# Fitting a nanobody to a bacterial cyclic nucleotide-binding protein

A surface rich in charged side chains is comfortable in water, so a binder must replace the hydrogen bonds it displaces while finding nonpolar patches to cover. Here a nanobody meets such a surface on the strands and loops of a bacterial cyclic nucleotide-binding domain-containing protein. All structures and outcomes below are computed, and none is measured.

Target sequence: MSFWKFLRPPPLDPKLKLVGSTAIFQNCTRQELETLRLYLHERHYLAGEIVFDEGEEGEGVYIVASGKFRATRKGMLKKKNLGEILPGECFGEIALLKSSRRLATVVAEEPSVAFAMFRSELERLADARPRLGFKVAVQVARLMSSRLHRFLEGETDTSILS

Starting nanobody: EVQLLESGGGEVQPGGSLRLSCAASGFTIEDYYMSWYRQAPGKQREWVSTIFDDGYTSYAESVKGRFTISRDNAKNTLYLQMSSLRAEDTAVYYCAKIHRKTHYISEENDLYWGQGTLVTVKP

Structure prediction before any mutation:
Amino acid sequence: MSFWKFLRPPPLDPKLKLVGSTAIFQNCTRQELETLRLYLHERHYLAGEIVFDEGEEGEGVYIVASGKFRATRKGMLKKKNLGEILPGECFGEIALLKSSRRLATVVAEEPSVAFAMFRSELERLADARPRLGFKVAVQVARLMSSRLHRFLEGETDTSILS
Amino acid sequence: EVQLLESGGGEVQPGGSLRLSCAASGFTIEDYYMSWYRQAPGKQREWVSTIFDDGYTSYAESVKGRFTISRDNAKNTLYLQMSSLRAEDTAVYYCAKIHRKTHYISEENDLYWGQGTLVTVKP
């Protein structure tokens, strides 16, 4: 019977499904993800394109939709490789909570797509949907905590002391 | 004037090897991100590999483990060593200088291309 099809919601947009799989948005409901669509901007990058440079004023976070990005920063002898950023992962999250200069250069290693959320858009979201804004802020804090923990576990790595 | 001149293409049997070269002039190759792209007949141009200014390399999944990008900064030349070649590797291969600029949203306007070199892997 065709009428029962109106009782099933349509499949979630694949882009929003990816967003909902990320650390920042994994606790969002379907309705919350649909709301988040209004606050995300799709960006496309060539292999080798720089997303932002170290020292640049940061305005928001990026969520990797496809491809792969790499973070580096200036070192004494050569650039320090900070690691790869894969689909479902985020970078630049510090700028989502406060204005700060970027701590690393992020470049696309291959043709890549990311969704951007600007700090002003998180503020607007939190004004309009305070519970959703709180969820997002908590998950950003958890992500930063996890990254700090991994950094501290690598403290015995002598590559930092060069 | 920026110039990129690819060479080293030819015919090869499946499983064979080729080394492509890209002689660059008008800029210092070490100061830029350099890439190989390829275009099979009737298909869009696709990315193959990049070498970054710090020597880090990246590869398309389809060529990882079979292709090696490298450069000789003294000769200002980019290389692509191809091995275990397959029929699907048949294409015109292009050397590309990647424009070093941040905040770009346009993809293909930021690349400088050579003329290409044809690689044919016999069926």

Residues are numbered sequentially along each chain, without an antibody numbering scheme. Each mutant is made from, and compared with, the best nanobody so far, called the incumbent.

## S58→R and E107→S

S58 in CDR2 hydrogen-bonds to the backbone of target E109, while E107 in CDR3 has no steady partner. What happens with arginine at 58 and serine at 107?

The mutant is a poorer predicted binder, and its placement is uncertain. Arginine may be too large for serine's close approach to the backbone, though either change could be responsible.

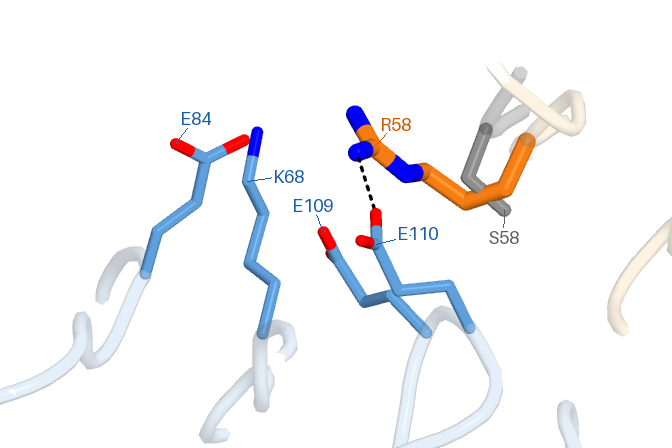
S58→R near target K68, E84, E109 and E110, with the old side chain gray, the new one orange and target residues blue. Dashes in these pictures mark polar contacts in a single prediction; the discussion ignores those that don't recur across predictions.

## I98→S and L111→Y

In CDR3, I98 rests on target G48 and L111 on target L46. Can serine and tyrosine take their places?

Predicted binding is poorer, with no reliable pose. Both changes add polarity, which may suit these nonpolar contacts badly.

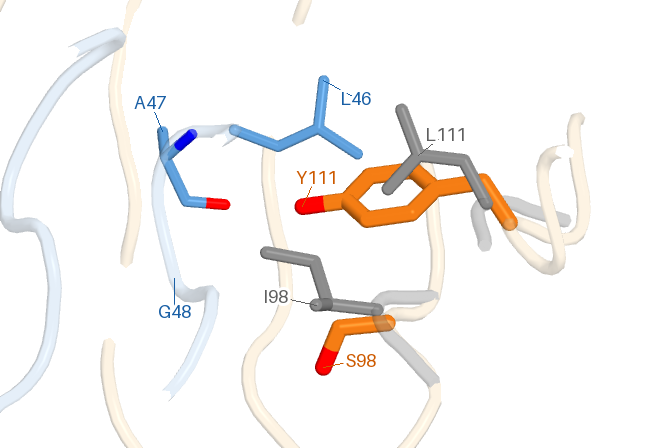
I98→S and L111→Y, overlaid on the earlier pose, near target L46, A47 and G48.

## Y56→A and H103→R

Y56 in CDR2 lies against target R70 and E109 and hydrogen-bonds to target E84 and E109. H103 in CDR3 hydrogen-bonds to target E56. How do alanine and arginine compare?

They make a poorer predicted binder whose contacts cannot be trusted. Losing tyrosine's ring and hydroxyl is a plausible cause, but arginine may contribute.

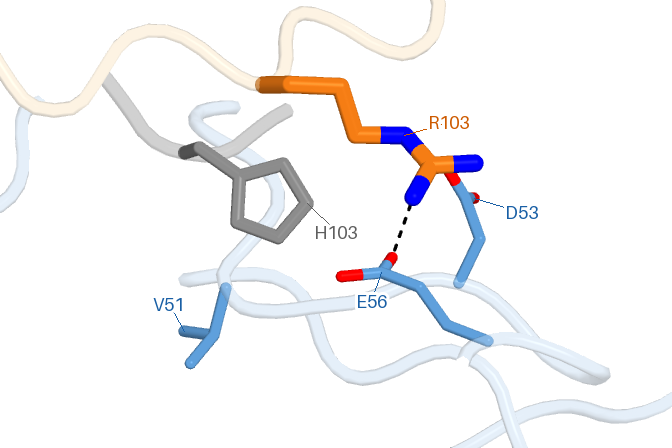
H103→R near target V51, D53 and E56.

## Y104→I and D110→R

Neither Y104 nor D110 in CDR3 touches the target consistently. Do isoleucine and arginine make a difference there?

This mutant is a better predicted binder and becomes the incumbent. I104 still has no steady partner, while R110 grazes target E49. Swapping negative charge for positive near acidic target residues probably helps, although the two changes are not tested separately.

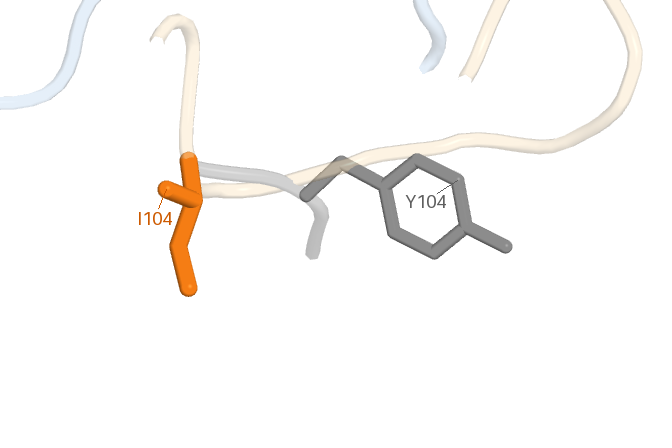
Y104→I, with the old binder overlaid on the new pose and no target residue close enough to draw.

## K101→Y and L111→F

K101 in CDR3 forms a salt bridge with target E56, and L111 covers target L46. What if both become aromatic?

Predicted binding is far poorer, and no dependable pose emerges. Tyrosine cannot keep the salt bridge, and phenylalanine may fit less well than leucine.

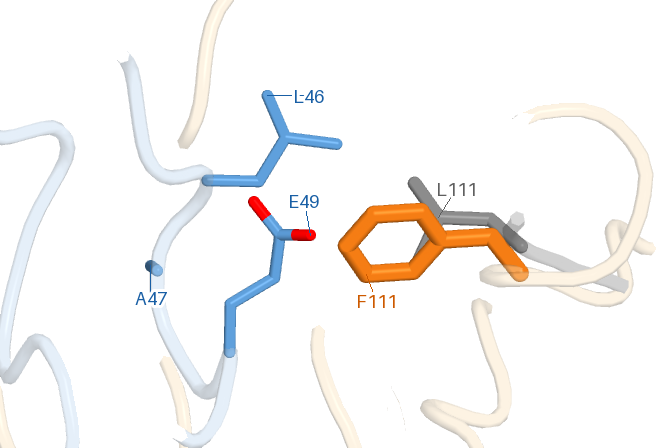
L111→F near target L46, A47 and E49.

## Y56→V

Can valine stand in for Y56, which touches target R70, E84 and E109?

This single change gives a far poorer predicted binder. Its pose is unresolved, but valine presumably lacks both the reach and the hydrogen bonding needed here.

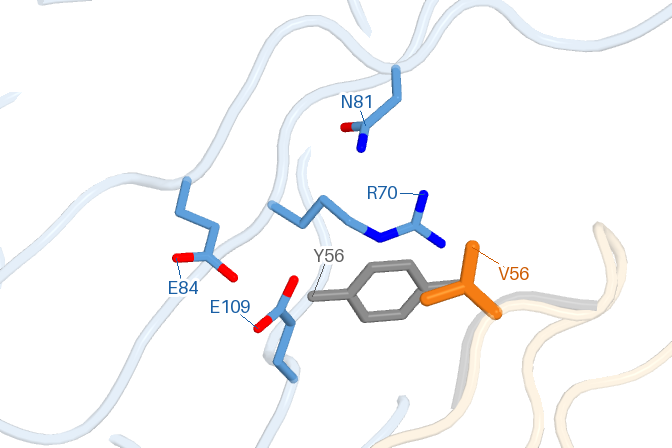
Y56→V, overlaid on the earlier pose, near target R70, N81, E84 and E109.

## F52→R and H103→W

F52 in CDR2 covers target G48 and V107, while H103 now only brushes target V51. How do arginine at 52 and tryptophan at 103 fare?

The pair is far poorer in predicted binding, with no trustworthy placement. Burying a charge against valine is probably costly, and tryptophan's bulk could add to that.

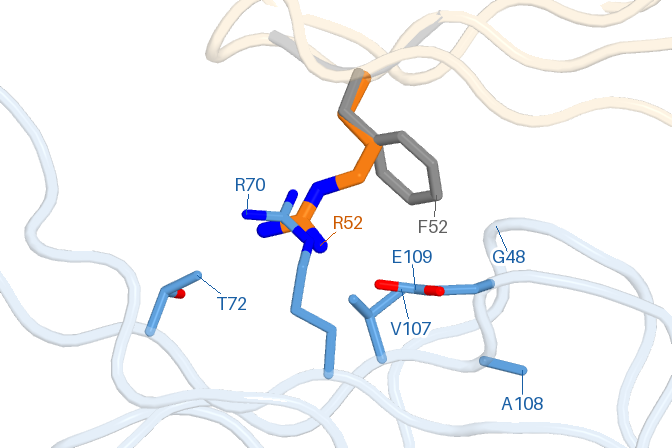
F52→R, overlaid on the earlier pose, near target G48, R70, V107 and E109.

## Y56→E and S58→R

Y56 lies against target R70, and both Y56 and S58 hydrogen-bond to target E109. Do glutamate and arginine suit these charged neighbors?

The result is a far poorer predicted binder with uncertain contacts. Glutamate at 56 would face target E84 and E109 as well as R70, so repulsion may outweigh attraction. Arginine may again crowd position 58.

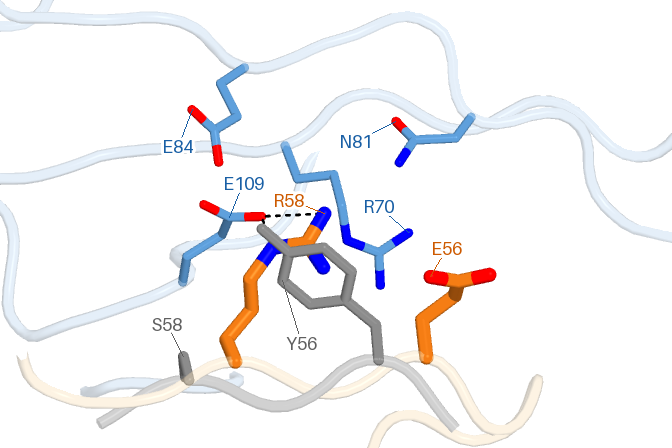
Y56→E and S58→R near target R70, N81, E84 and E109.

## T50→M

T50 in CDR2 only just reaches target A47. What does the longer methionine do?

It yields a better predicted binder and is carried forward. M50 settles against target A47, G48 and E109, although binder F52 loses touch with G48. The added packing probably helps in this setting.

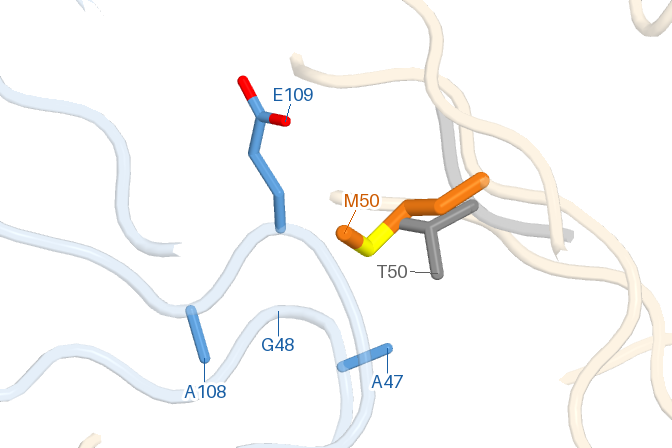
T50→M near target A47, G48, A108 and E109.

## Y33→W and K101→Y

Y33 in CDR1 sits on target G48, and K101 now pairs with target D53. What comes of tryptophan at 33 and tyrosine at 101?

Predicted binding is far poorer, and the pose is unreliable. The larger ring may crowd the target's loop, while the salt bridge is again forfeited.

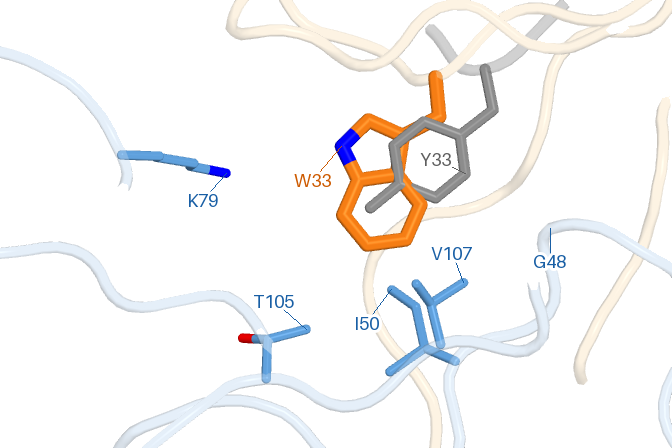
Y33→W near target G48, I50, K79 and V107.

## F52→P and T102→S

F52 now rests on target V107 and E109, and T102 in CDR3 skims target E49 and I50. How do proline and serine perform?

The mutant is a far poorer predicted binder. P52 makes no lasting contact, S102 grazes target E49, and binder Y56 loses its hold on target E84 and E109. New contacts from binder R100 to target I50 and from R110 to the backbone of target H44 do not compensate. Proline may distort CDR2.

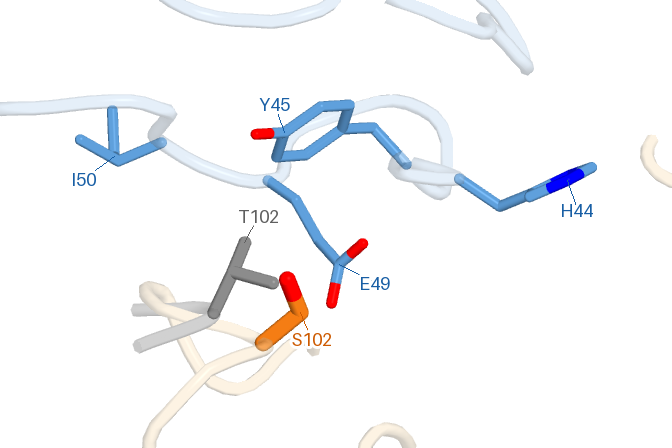
T102→S near target H44, Y45, E49 and I50.

## F52→I and D54→S

F52 covers target V107 and E109, while nearby D54 forms a salt bridge with target R70 and touches target K79. Can isoleucine and serine do the same work?

They give a far poorer predicted binder with no settled pose. Losing the flat ring, the negative charge or both could explain it.

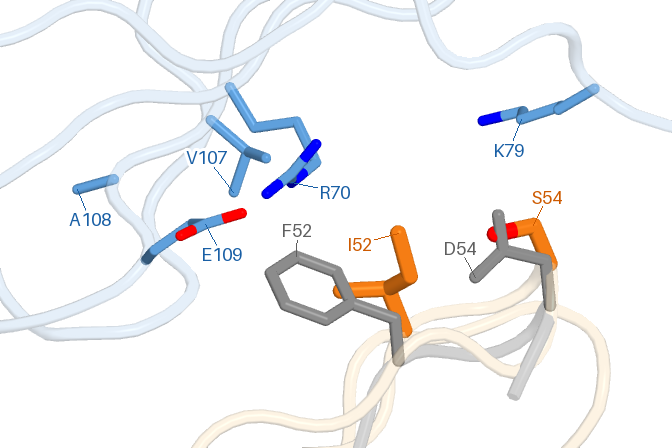
F52→I and D54→S near target R70, K79, V107 and E109.

## Y56→N

Y56 still leans on target R70 and hydrogen-bonds to target E84 and E109. How does a small polar amide serve here?

Asparagine makes a far poorer predicted binder, with uncertain placement. Together with the valine result, this suggests that the position needs a long ring with a polar tip.

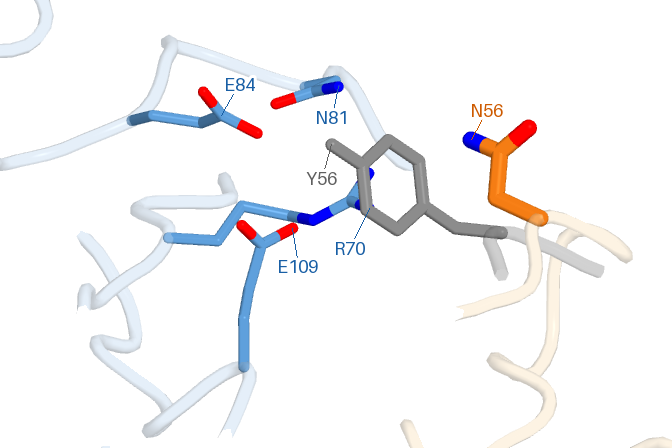
Y56→N near target R70, N81, E84 and E109.

## Y33→N

Y33 sits on target G48. How does the same replacement serve there?

A better predicted binder results, and it becomes the incumbent. N33 keeps the contact and adds a hydrogen bond to G48's backbone, which glycine probably leaves accessible to a short side chain. Elsewhere, binder F52 regains target G48, I98 reaches target E49, and R100 forms a salt bridge with target D53, while M50 leaves target E109.

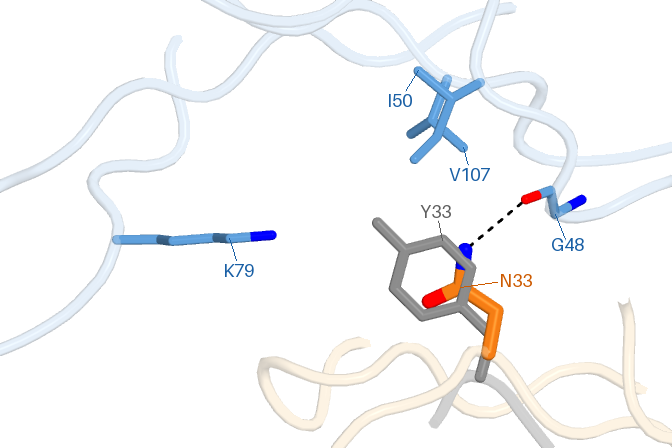
Y33→N near target G48, I50, K79 and V107.

## I98→V and K101→R

I98 touches target L46, G48 and E49, while K101 lies on target I50 and pairs with target D53 and E56. What do two conservative changes bring?

Predicted binding is about the same, so the incumbent stays. V98 loses target L46 and R101 loses target I50, but both salt bridges survive, and binder R110 gains a hydrogen bond to the backbone of target H44. Preserving each side chain's character may be enough.

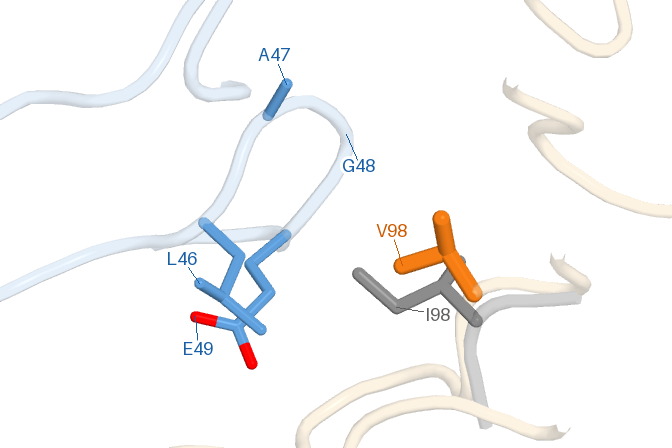
I98→V near target L46, A47, G48 and E49.

## M50→T and I104→Y

M50 rests on target A47 and G48, and I104 has no steady partner. What if both return to their starting residues?

The mutant is a better predicted binder and takes over. T50 only brushes those two residues, and Y104 makes no lasting contact. Binder R110 gains the hydrogen bond to target H44's backbone, while K101 leaves target I50. These contacts do not clearly explain the gain, and methionine's earlier benefit may have depended on its neighbors.

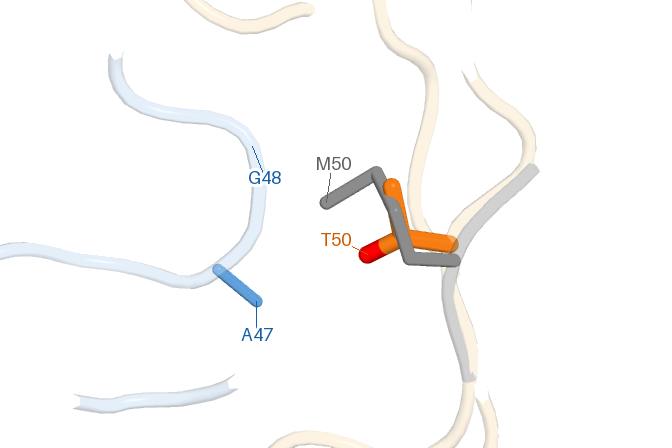
M50→T near target A47 and G48.

## What this target wants

The best design overall is this last mutant: EVQLLESGGGEVQPGGSLRLSCAASGFTIEDYNMSWYRQAPGKQREWVSTIFDDGYTSYAESVKGRFTISRDNAKNTLYLQMSSLRAEDTAVYYCAKIHRKTHYISEENRLYWGQGTLVTVKP

It differs from the start only by Y33→N and D110→R, yet it is a far better predicted binder, with a confidently modelled interface.

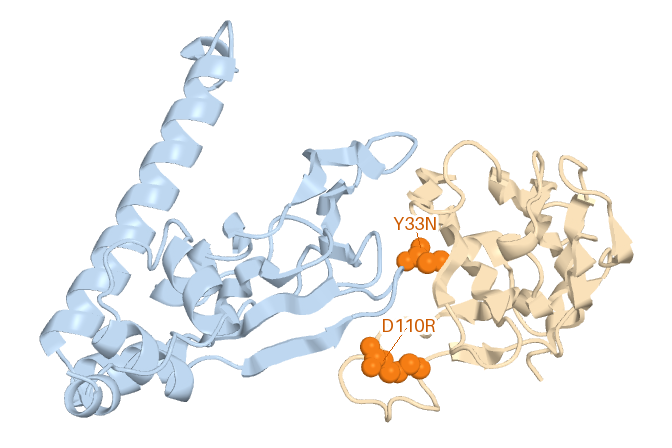
The final complex, with the target pale blue, the binder pale orange and the side chains from Y33→N and D110→R as orange spheres.

The predictions favor an aromatic CDR2, with F52 over target V107 and, most clearly, Y56 among target R70, E84 and E109. Around them, binder D53 and D54 pair with target K79 and R70, and framework W47 covers target A47, E110 and P111. Small polar residues suit the exposed backbone, with N33 bonding to target G48 and S58 to target E109.

In CDR3, the predictions favor positive charge at 100, 101 and 110, facing target D53, E56 and E49, and aliphatic side chains at 98 and 111. The preference at 50 appears to depend on context. They argue against replacing Y56 and, less certainly because those changes come in pairs, against removing the ring at 52, losing the charge at 54 or 101, or adding bulk at 33, 58 or 111.